# Fitting a nanobody to the surface of a dioxygenase

A methionine lies along one helix of 1H-3-hydroxy-4-oxoquinaldine 2,4-dioxygenase, its flexible, oily side chain surrounded by leucine, phenylalanine and tryptophan. Nearby, the surface turns acidic with a run of glutamate and aspartate. Our nanobody is modelled across both patches. The structures and binding outcomes here are all computed predictions, not measured results.

The target: MPEVQLHGIRVSYDDQGQGEPVLLFMPGWCGSRRVFDELARRCAQWRRALALDWRGHGRSERTTDDFGFGDLVDDALAVIEASRAQEVVPVAMAHAGWVAIELRRRLGVRILKLVLLDWIVLDPPPPFLGALRSLQDPAQWQQTRDQLFSMWLHGLDIPALTYYVREDMGSYPFEMWARAGREISDAYAKAGSPLQALANLDTPVPVLHLYAQPEDPEYLAAQQSFGAAHPWFQVSKLEARSHFPMYEVPGEMAMVIERSVAA

The starting nanobody: QVQLQESGGGLVQPGGSLRLSCAASGSLYSDYIMGWYRQTPGNQRELVATIRSTGRIKYADSLKGRFTISRENAENTVYLQMNSLKPEDTAIYYCKYLEIFWFATSIAYWGQGTQVTVSS

Computed backbone of the complex, before any changes:
Amino acid sequence: MPEVQLHGIRVSYDDQGQGEPVLLFMPGWCGSRRVFDELARRCAQWRRALALDWRGHGRSERTTDDFGFGDLVDDALAVIEASRAQEVVPVAMAHAGWVAIELRRRLGVRILKLVLLDWIVLDPPPPFLGALRSLQDPAQWQQTRDQLFSMWLHGLDIPALTYYVREDMGSYPFEMWARAGREISDAYAKAGSPLQALANLDTPVPVLHLYAQPEDPEYLAAQQSFGAAHPWFQVSKLEARSHFPMYEVPGEMAMVIERSVAA
Amino acid sequence: QVQLQESGGGLVQPGGSLRLSCAASGSLYSDYIMGWYRQTPGNQRELVATIRSTGRIKYADSLKGRFTISRENAENTVYLQMNSLKPEDTAIYYCKYLEIFWFATSIAYWGQGTQVTVSS
């Protein structure tokens, strides 16, 4: 298993397949590259696929030191350079999309496209922001996390997904969930919405938002309207029941991603 | 944890009217979409009309003008008024209650369906 040292912090990643552009799979806060096990394996049939664990997560070095968004950008940059990937397509789960946008700012045209997975790309609604505040509260965070897990797993019987949510994501302590709440809140407050941040890039980057949830038809319609005005943005809605469509329809996702990247 | 109770279906002659109702009860969420879908034999369920917790309404383009969706204030009951009914409107009509949670999650509840038959 490859790793890179970054200022004394060990960052672990998987490296499989061959060919450029290289896919860089980036998990969400309080998760691990395990969420991509099946999807990255399938994508590796056509091109090289890297999947990292952020500092403090998964198989990367655990630390008691605080870190934030900028440190995750540095982790991703370090993996790109250590792997010697020249042309890269970040595949970002949810709020890792903020890192993907910053990778484009830092590396320019080496970032050929962004693939964003299941991300709230419009203005953050007050209930979402309220939940992020509750994750930062020592008295409320565990109940909020457990409610999130229950909602994500509702009506599903997929053992690998249940394990990822309850055992992998559930293994992180308050400090990690509070950090996630802070950093996600700050990113939205600074940038407004992900679609606004993308539109404000000096040079547009092609974007595919590949998502399953929420099943709000107004949410899909707003993205389609944005895409009609911005030819670099495309949205593809998956028929999956959870926030983790890579556990439900990984084959369809791999095909959509490959067709988008090869075009 | 949400129960839907549908009523109002039945047999009607062409040109007639029916009013469907759907009451949602249980542990209800504040951001939701309720509405009606219909299904004819051998086909997928198709949208008829929806109303969001904010009051925003959407109709299938082909049905606008003949069907009206409304909501009883503070009762979590939606109604579908169907006027000028045609044999083509014969279908099973399903109520749907969709809860929208802003951590990329939604939960759908469906009614048992109610038969609407427009005799020729």

Residues are numbered sequentially along each chain, without an antibody numbering scheme. Each candidate is compared with its parent, the best design up to that point.

## The rim and the flanks of CDR3

The first candidate changes Y to I at position 29 in the binder's CDR1 and R to F at position 56 in CDR2. Y29 only grazes the target's P127, and R56 grazes its E218. Adding these edits should leave predicted binding about the same, so the parent stays. I29 finds no lasting contact, F56 still just brushes E218, and the binder's I107 picks up the target's M151. Neither position seems to carry much load in this pose.

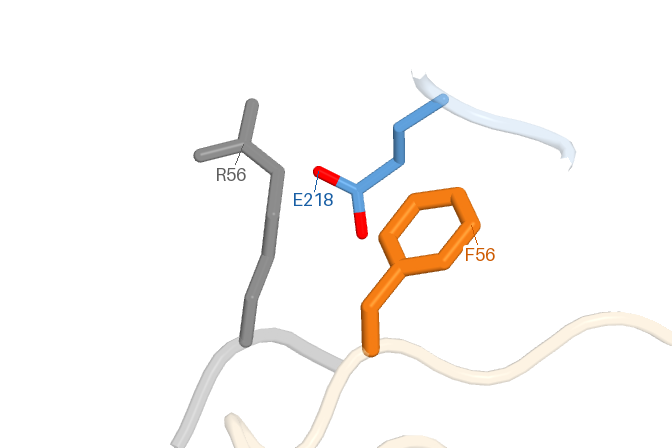
R to F at position 56 beside the target's E218, with the old side chain in gray, the new one in orange and the target in blue. The close-ups each come from a single predicted structure, whose polar contacts are dashed; only those that persist from model to model count as bonds in the text.

Next come L to F at position 98 and I to D at position 107, both in CDR3. L98 rests against the target's E215, and I107 against its H154. With these edits, predicted binding is diminished, and both are dropped. The model cannot place this binder reliably. A ring may crowd position 98, or a new negative charge may sit poorly near the acidic patch.

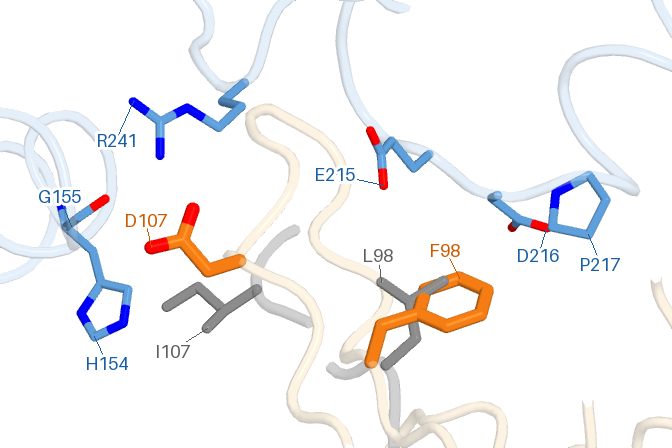
L to F at 98 and I to D at 107, laid onto the parent's pose near the target's H154, E215, D216 and P217.

Another candidate changes S to M at position 106. This CDR3 serine hydrogen-bonds to the target's Q213 through both backbone and side chain, lies against P214, and hydrogen-bonds to the backbone of E215. The variant is predicted to underperform the parent badly and is discarded. No dependable pose emerges. Methionine is longer and lacks the hydroxyl, so it probably cannot tuck against this loop as serine does.

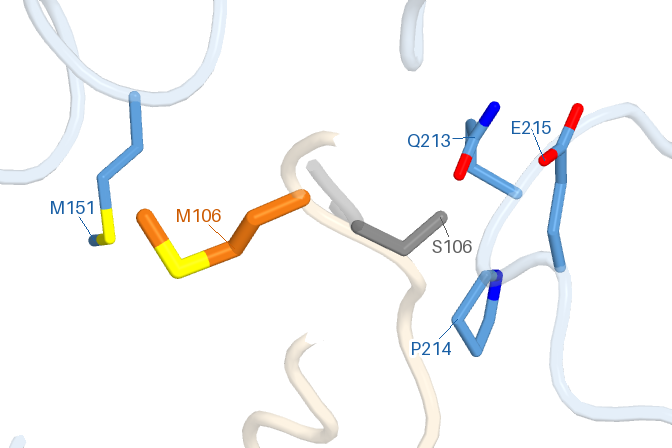
S to M at 106, laid onto the parent's pose beside the target's Q213, P214 and E215.

Then comes I to T at position 107, where isoleucine leans on the target's H154. Predicted affinity is essentially unaltered, and the parent keeps its isoleucine. T107 touches the same histidine, and the binder's Y109 joins it. Threonine branches like isoleucine, which may be all this contact needs.

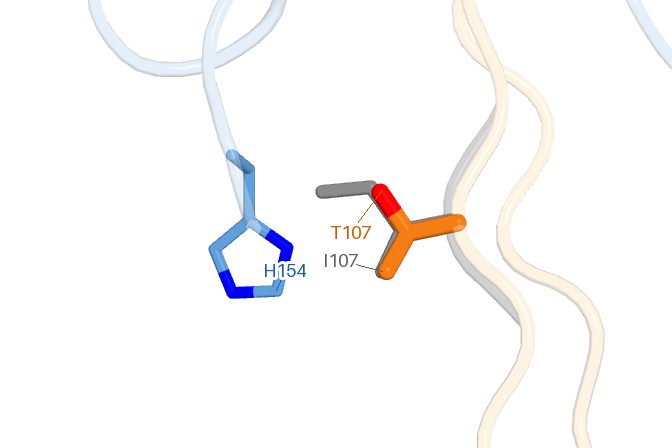
I to T at 107, next to the target's H154.

The next pair is Y to N at position 29 and L to Y at position 98, replacing the light touch on the target's P127 and the packing on its E215. Adding them is expected to make binding weaker, and neither is kept. The pose is uncertain. Suspicion falls on position 98, since an earlier candidate tolerated losing Y29, but this pair cannot settle the matter.

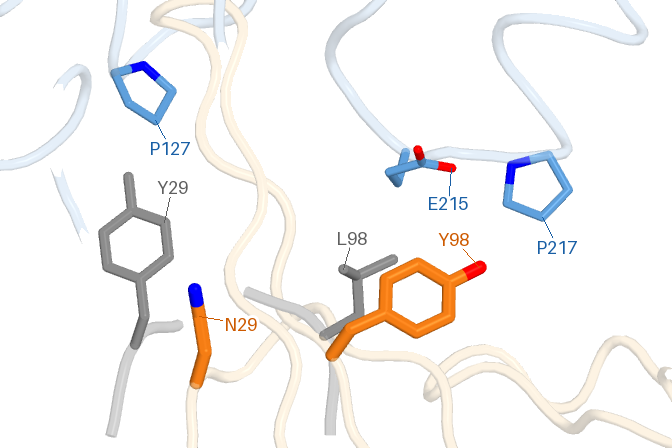
Y to N at 29 and L to Y at 98, with the target's P127, E215 and P217.

## CDR3 and the surface around M151

Here the edits are R to N at position 56, which skims the target's E218, and F to V at position 101, which lies on its M151. In their presence, modelled binding falls, so the parent stands. There is no trustworthy pose to inspect. Valine may be too short to cover the methionine, although the edit at 56 could contribute.

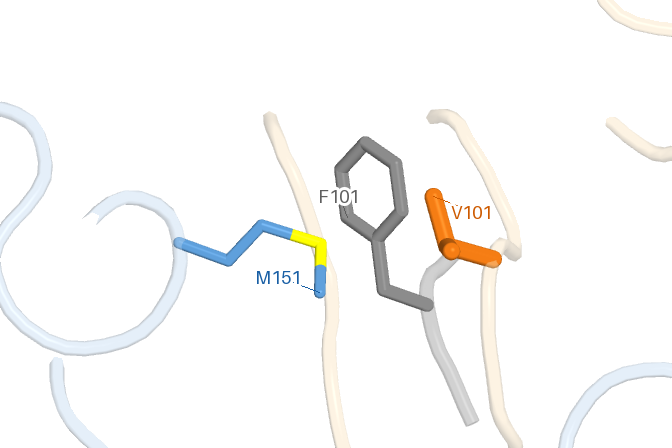
F to V at 101, beside the target's M151.

The following candidate combines F to L at position 101 with F to Y at position 103. F101 covers the target's M151. F103 nestles among its F128, A131, L132 and L148, with a backbone hydrogen bond to W152. This variant is predicted to outperform the parent and takes its place.

L101 still covers M151. Y103 now lies against I120, F128, L148 and W152, and hydrogen-bonds to the target's H95. Tyrosine plausibly suits an oily recess with a polar partner within reach, though the gain belongs to the two edits together.

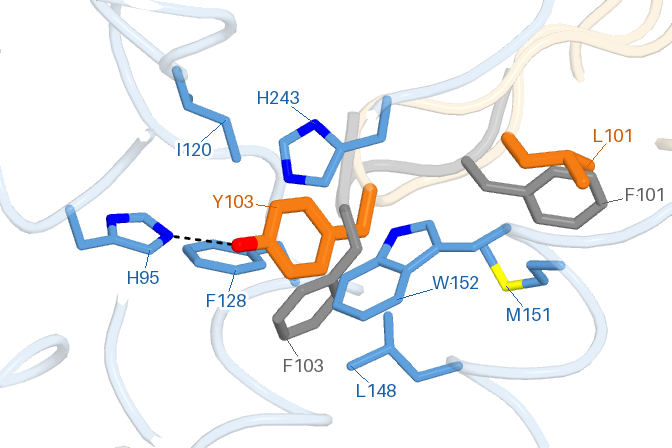
F to L at 101 and F to Y at 103, among the target's H95, I120, F128, L148, M151 and W152.

On this parent, L to Y at position 98 is tried alone, again replacing the leucine against the target's E215. Predicted affinity is severely compromised, and leucine stays. The binder has no convincing placement. This time tyrosine alone is responsible, and with phenylalanine also in a losing candidate, the likely lesson is that an aromatic ring does not fit here.

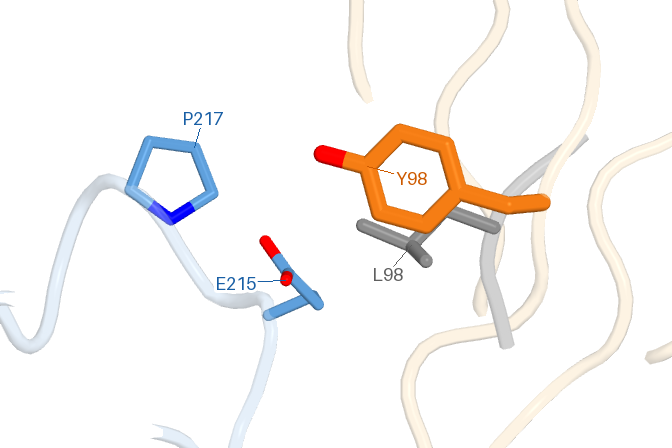
L to Y at 98, near the target's E215 and P217.

Now the edits are Y to S at position 103 and A to F at position 104. Y103 holds the hydrogen bond to the target's H95 and the packing around F128, while A104 touches its H243. Adding both should make modelled binding tighter, and this becomes the parent.

S103 gives up the tyrosine's contacts and rests on M151, while F104 settles among the target's I120, P125, P214 and Y219. Neighbors shift too: the binder's T105 moves from M151 to Q213, W102 leaves F128, and R56 stops packing on E218. The loop appears to trade one aromatic anchor for another, with the small serine perhaps making room.

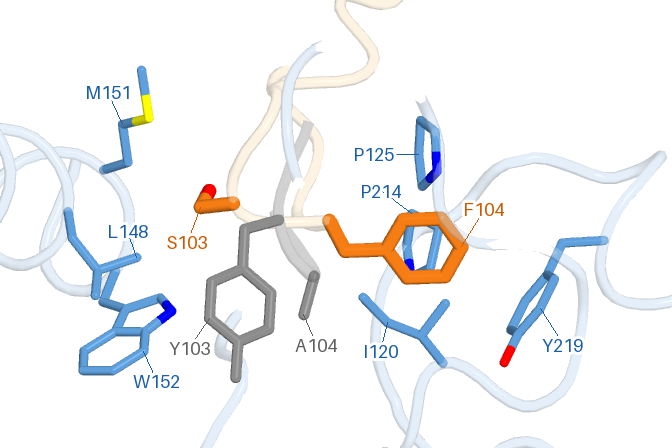
Y to S at 103 and A to F at 104, with the target's I120, P125, M151, P214 and Y219.

The next edit is F to V at position 104, replacing the ring among the target's I120, P125, P214 and Y219. With valine, computed binding drops sharply, so phenylalanine is retained. V104 reaches I120 and F128 but loses both prolines and the tyrosine. The binder's S103 lets go of M151, while T105 regains it and S106 packs against E215. Being hydrophobic is apparently not enough here without the reach and flat face of a ring.

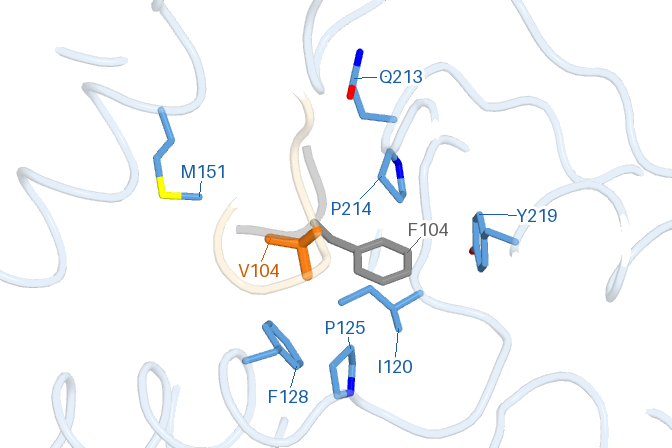
F to V at 104, surrounded by the target's I120, P125, F128, P214 and Y219.

Another candidate makes W to V at position 102 and S to V at position 103. W102 now spreads over the target's P127, A131, Q147, L148 and M151, and S103 touches M151. The variant is expected to fall far below the parent and is set aside. Its pose is unresolved. Losing the broad indole is the likeliest cause, but a branched residue at 103 could also strain the loop.

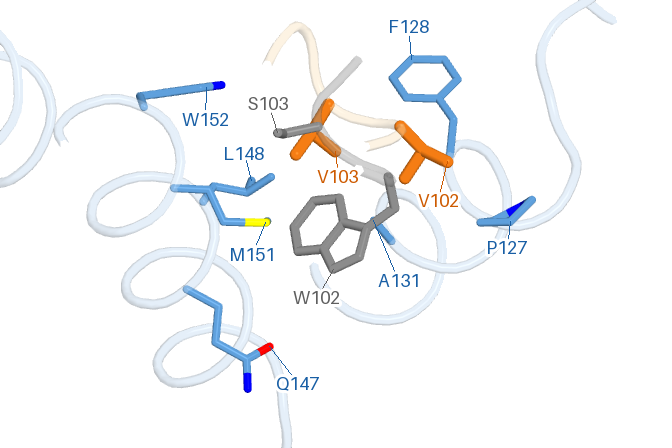
W to V at 102 and S to V at 103, near the target's P127, A131, Q147, L148 and M151.

## Along the stretch from Q213 to A221

Position 106 returns with an edit of S to K, replacing the serine bonded to the target's Q213 and the backbone of E215. Predicted affinity suffers heavily, and serine remains. The model offers no reliable arrangement. Lysine might seem a natural partner for nearby acids, but like methionine it is probably too long for a spot built on close hydrogen bonds.

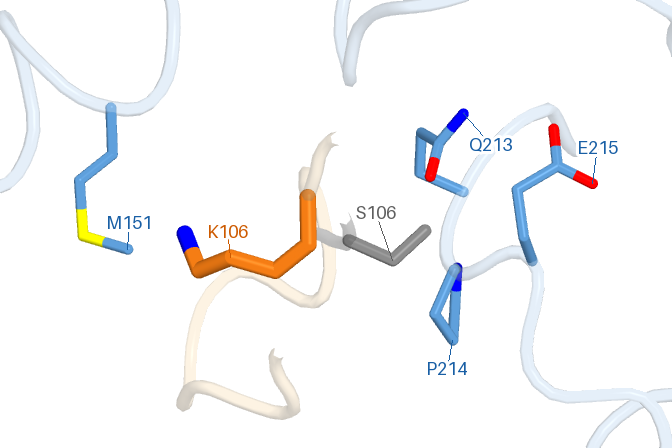
S to K at 106, beside the target's Q213, P214 and E215.

Next are R to I at position 56 and W to Y at position 102. In this parent, R56 forms a salt bridge with the target's E218, and W102 spans the surface from P127 to M151. Adding these edits is predicted to weaken binding, so neither carries forward.

I56 touches E218 but cannot pair with its charge. Y102 keeps P127, A131 and M151 and adds F128, but loses Q147 and L148, while the binder's T105 slips off Q213. Either the lost salt bridge or the smaller ring could explain the decline.

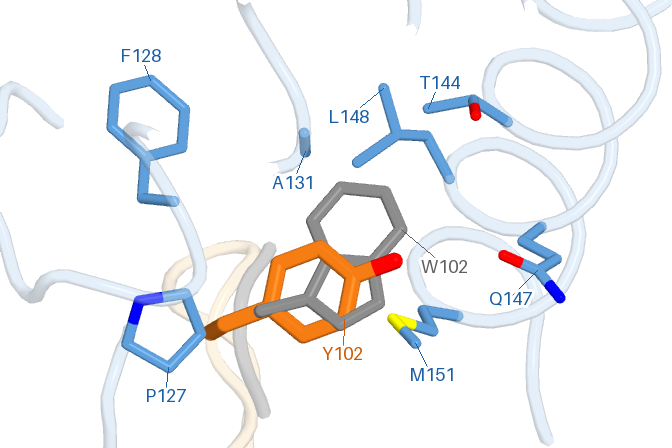
W to Y at 102, with the target's P127, F128, A131, Q147, L148 and M151.

In CDR2, a candidate changes K to Y at position 58, where lysine has no persistent contact with the target. With tyrosine, modelled binding is enhanced, and the edit is kept. Y58 lies against the target's E218 and A221, and the binder's framework residue L47 meets P217. The binder's I33 shifts from P217 to D216, I100 leaves D216, and R52 stops packing on E218 but keeps its salt bridges. The ring seems to turn an idle position into useful contact surface.

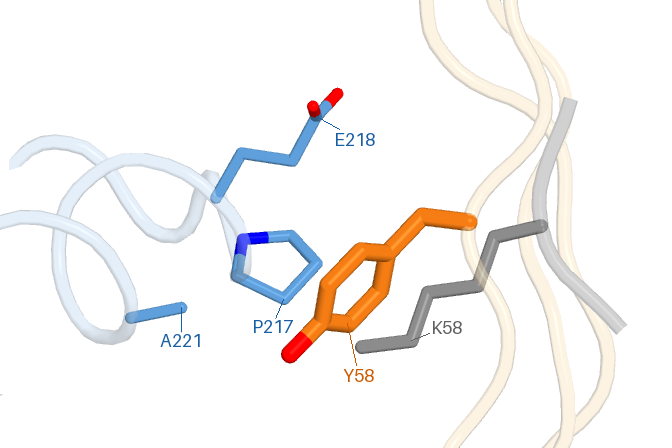
K to Y at 58, beside the target's P217, E218 and A221.

## The whole interface

The best design carries Y58, L101, S103 and F104. It is predicted to bind far better than the starting nanobody, with a confidently modelled interface.

Its sequence: QVQLQESGGGLVQPGGSLRLSCAASGSLYSDYIMGWYRQTPGNQRELVATIRSTGRIYYADSLKGRFTISRENAENTVYLQMNSLKPEDTAIYYCKYLEILWSFTSIAYWGQGTQVTVSS

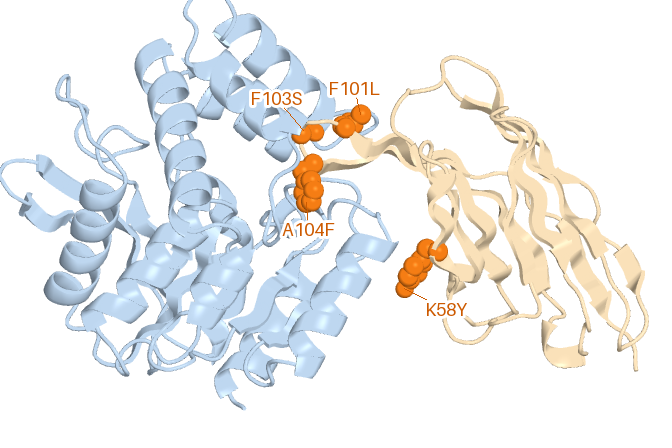
The final complex, with the target in pale blue, the binder in pale orange and the side chains that differ from the start as orange spheres.

On the oily side of this target, the predictions favor large rings in CDR3: tryptophan at binder position 102 across the helices bearing P127 and M151, and phenylalanine at 104 among I120, P125, P214 and Y219. Leucine at 101 and serine at 103 complete the cover over M151. Candidates with valine at any of these positions fare worse, although only 104 is tested alone.

On the acidic side, the predictions favor a small hydrogen-bonding serine at 106, leucine at 98 and tyrosine at 58. The binder's R52 pairs with the target's D216 and E218, R56 with E218, and K96 with E215, though these salt bridges are not tested individually. Position 29 looks forgiving, and 107 accepts threonine. The clearest things to avoid are long side chains at 106, aromatic rings at 98 and trimming the ring at 104.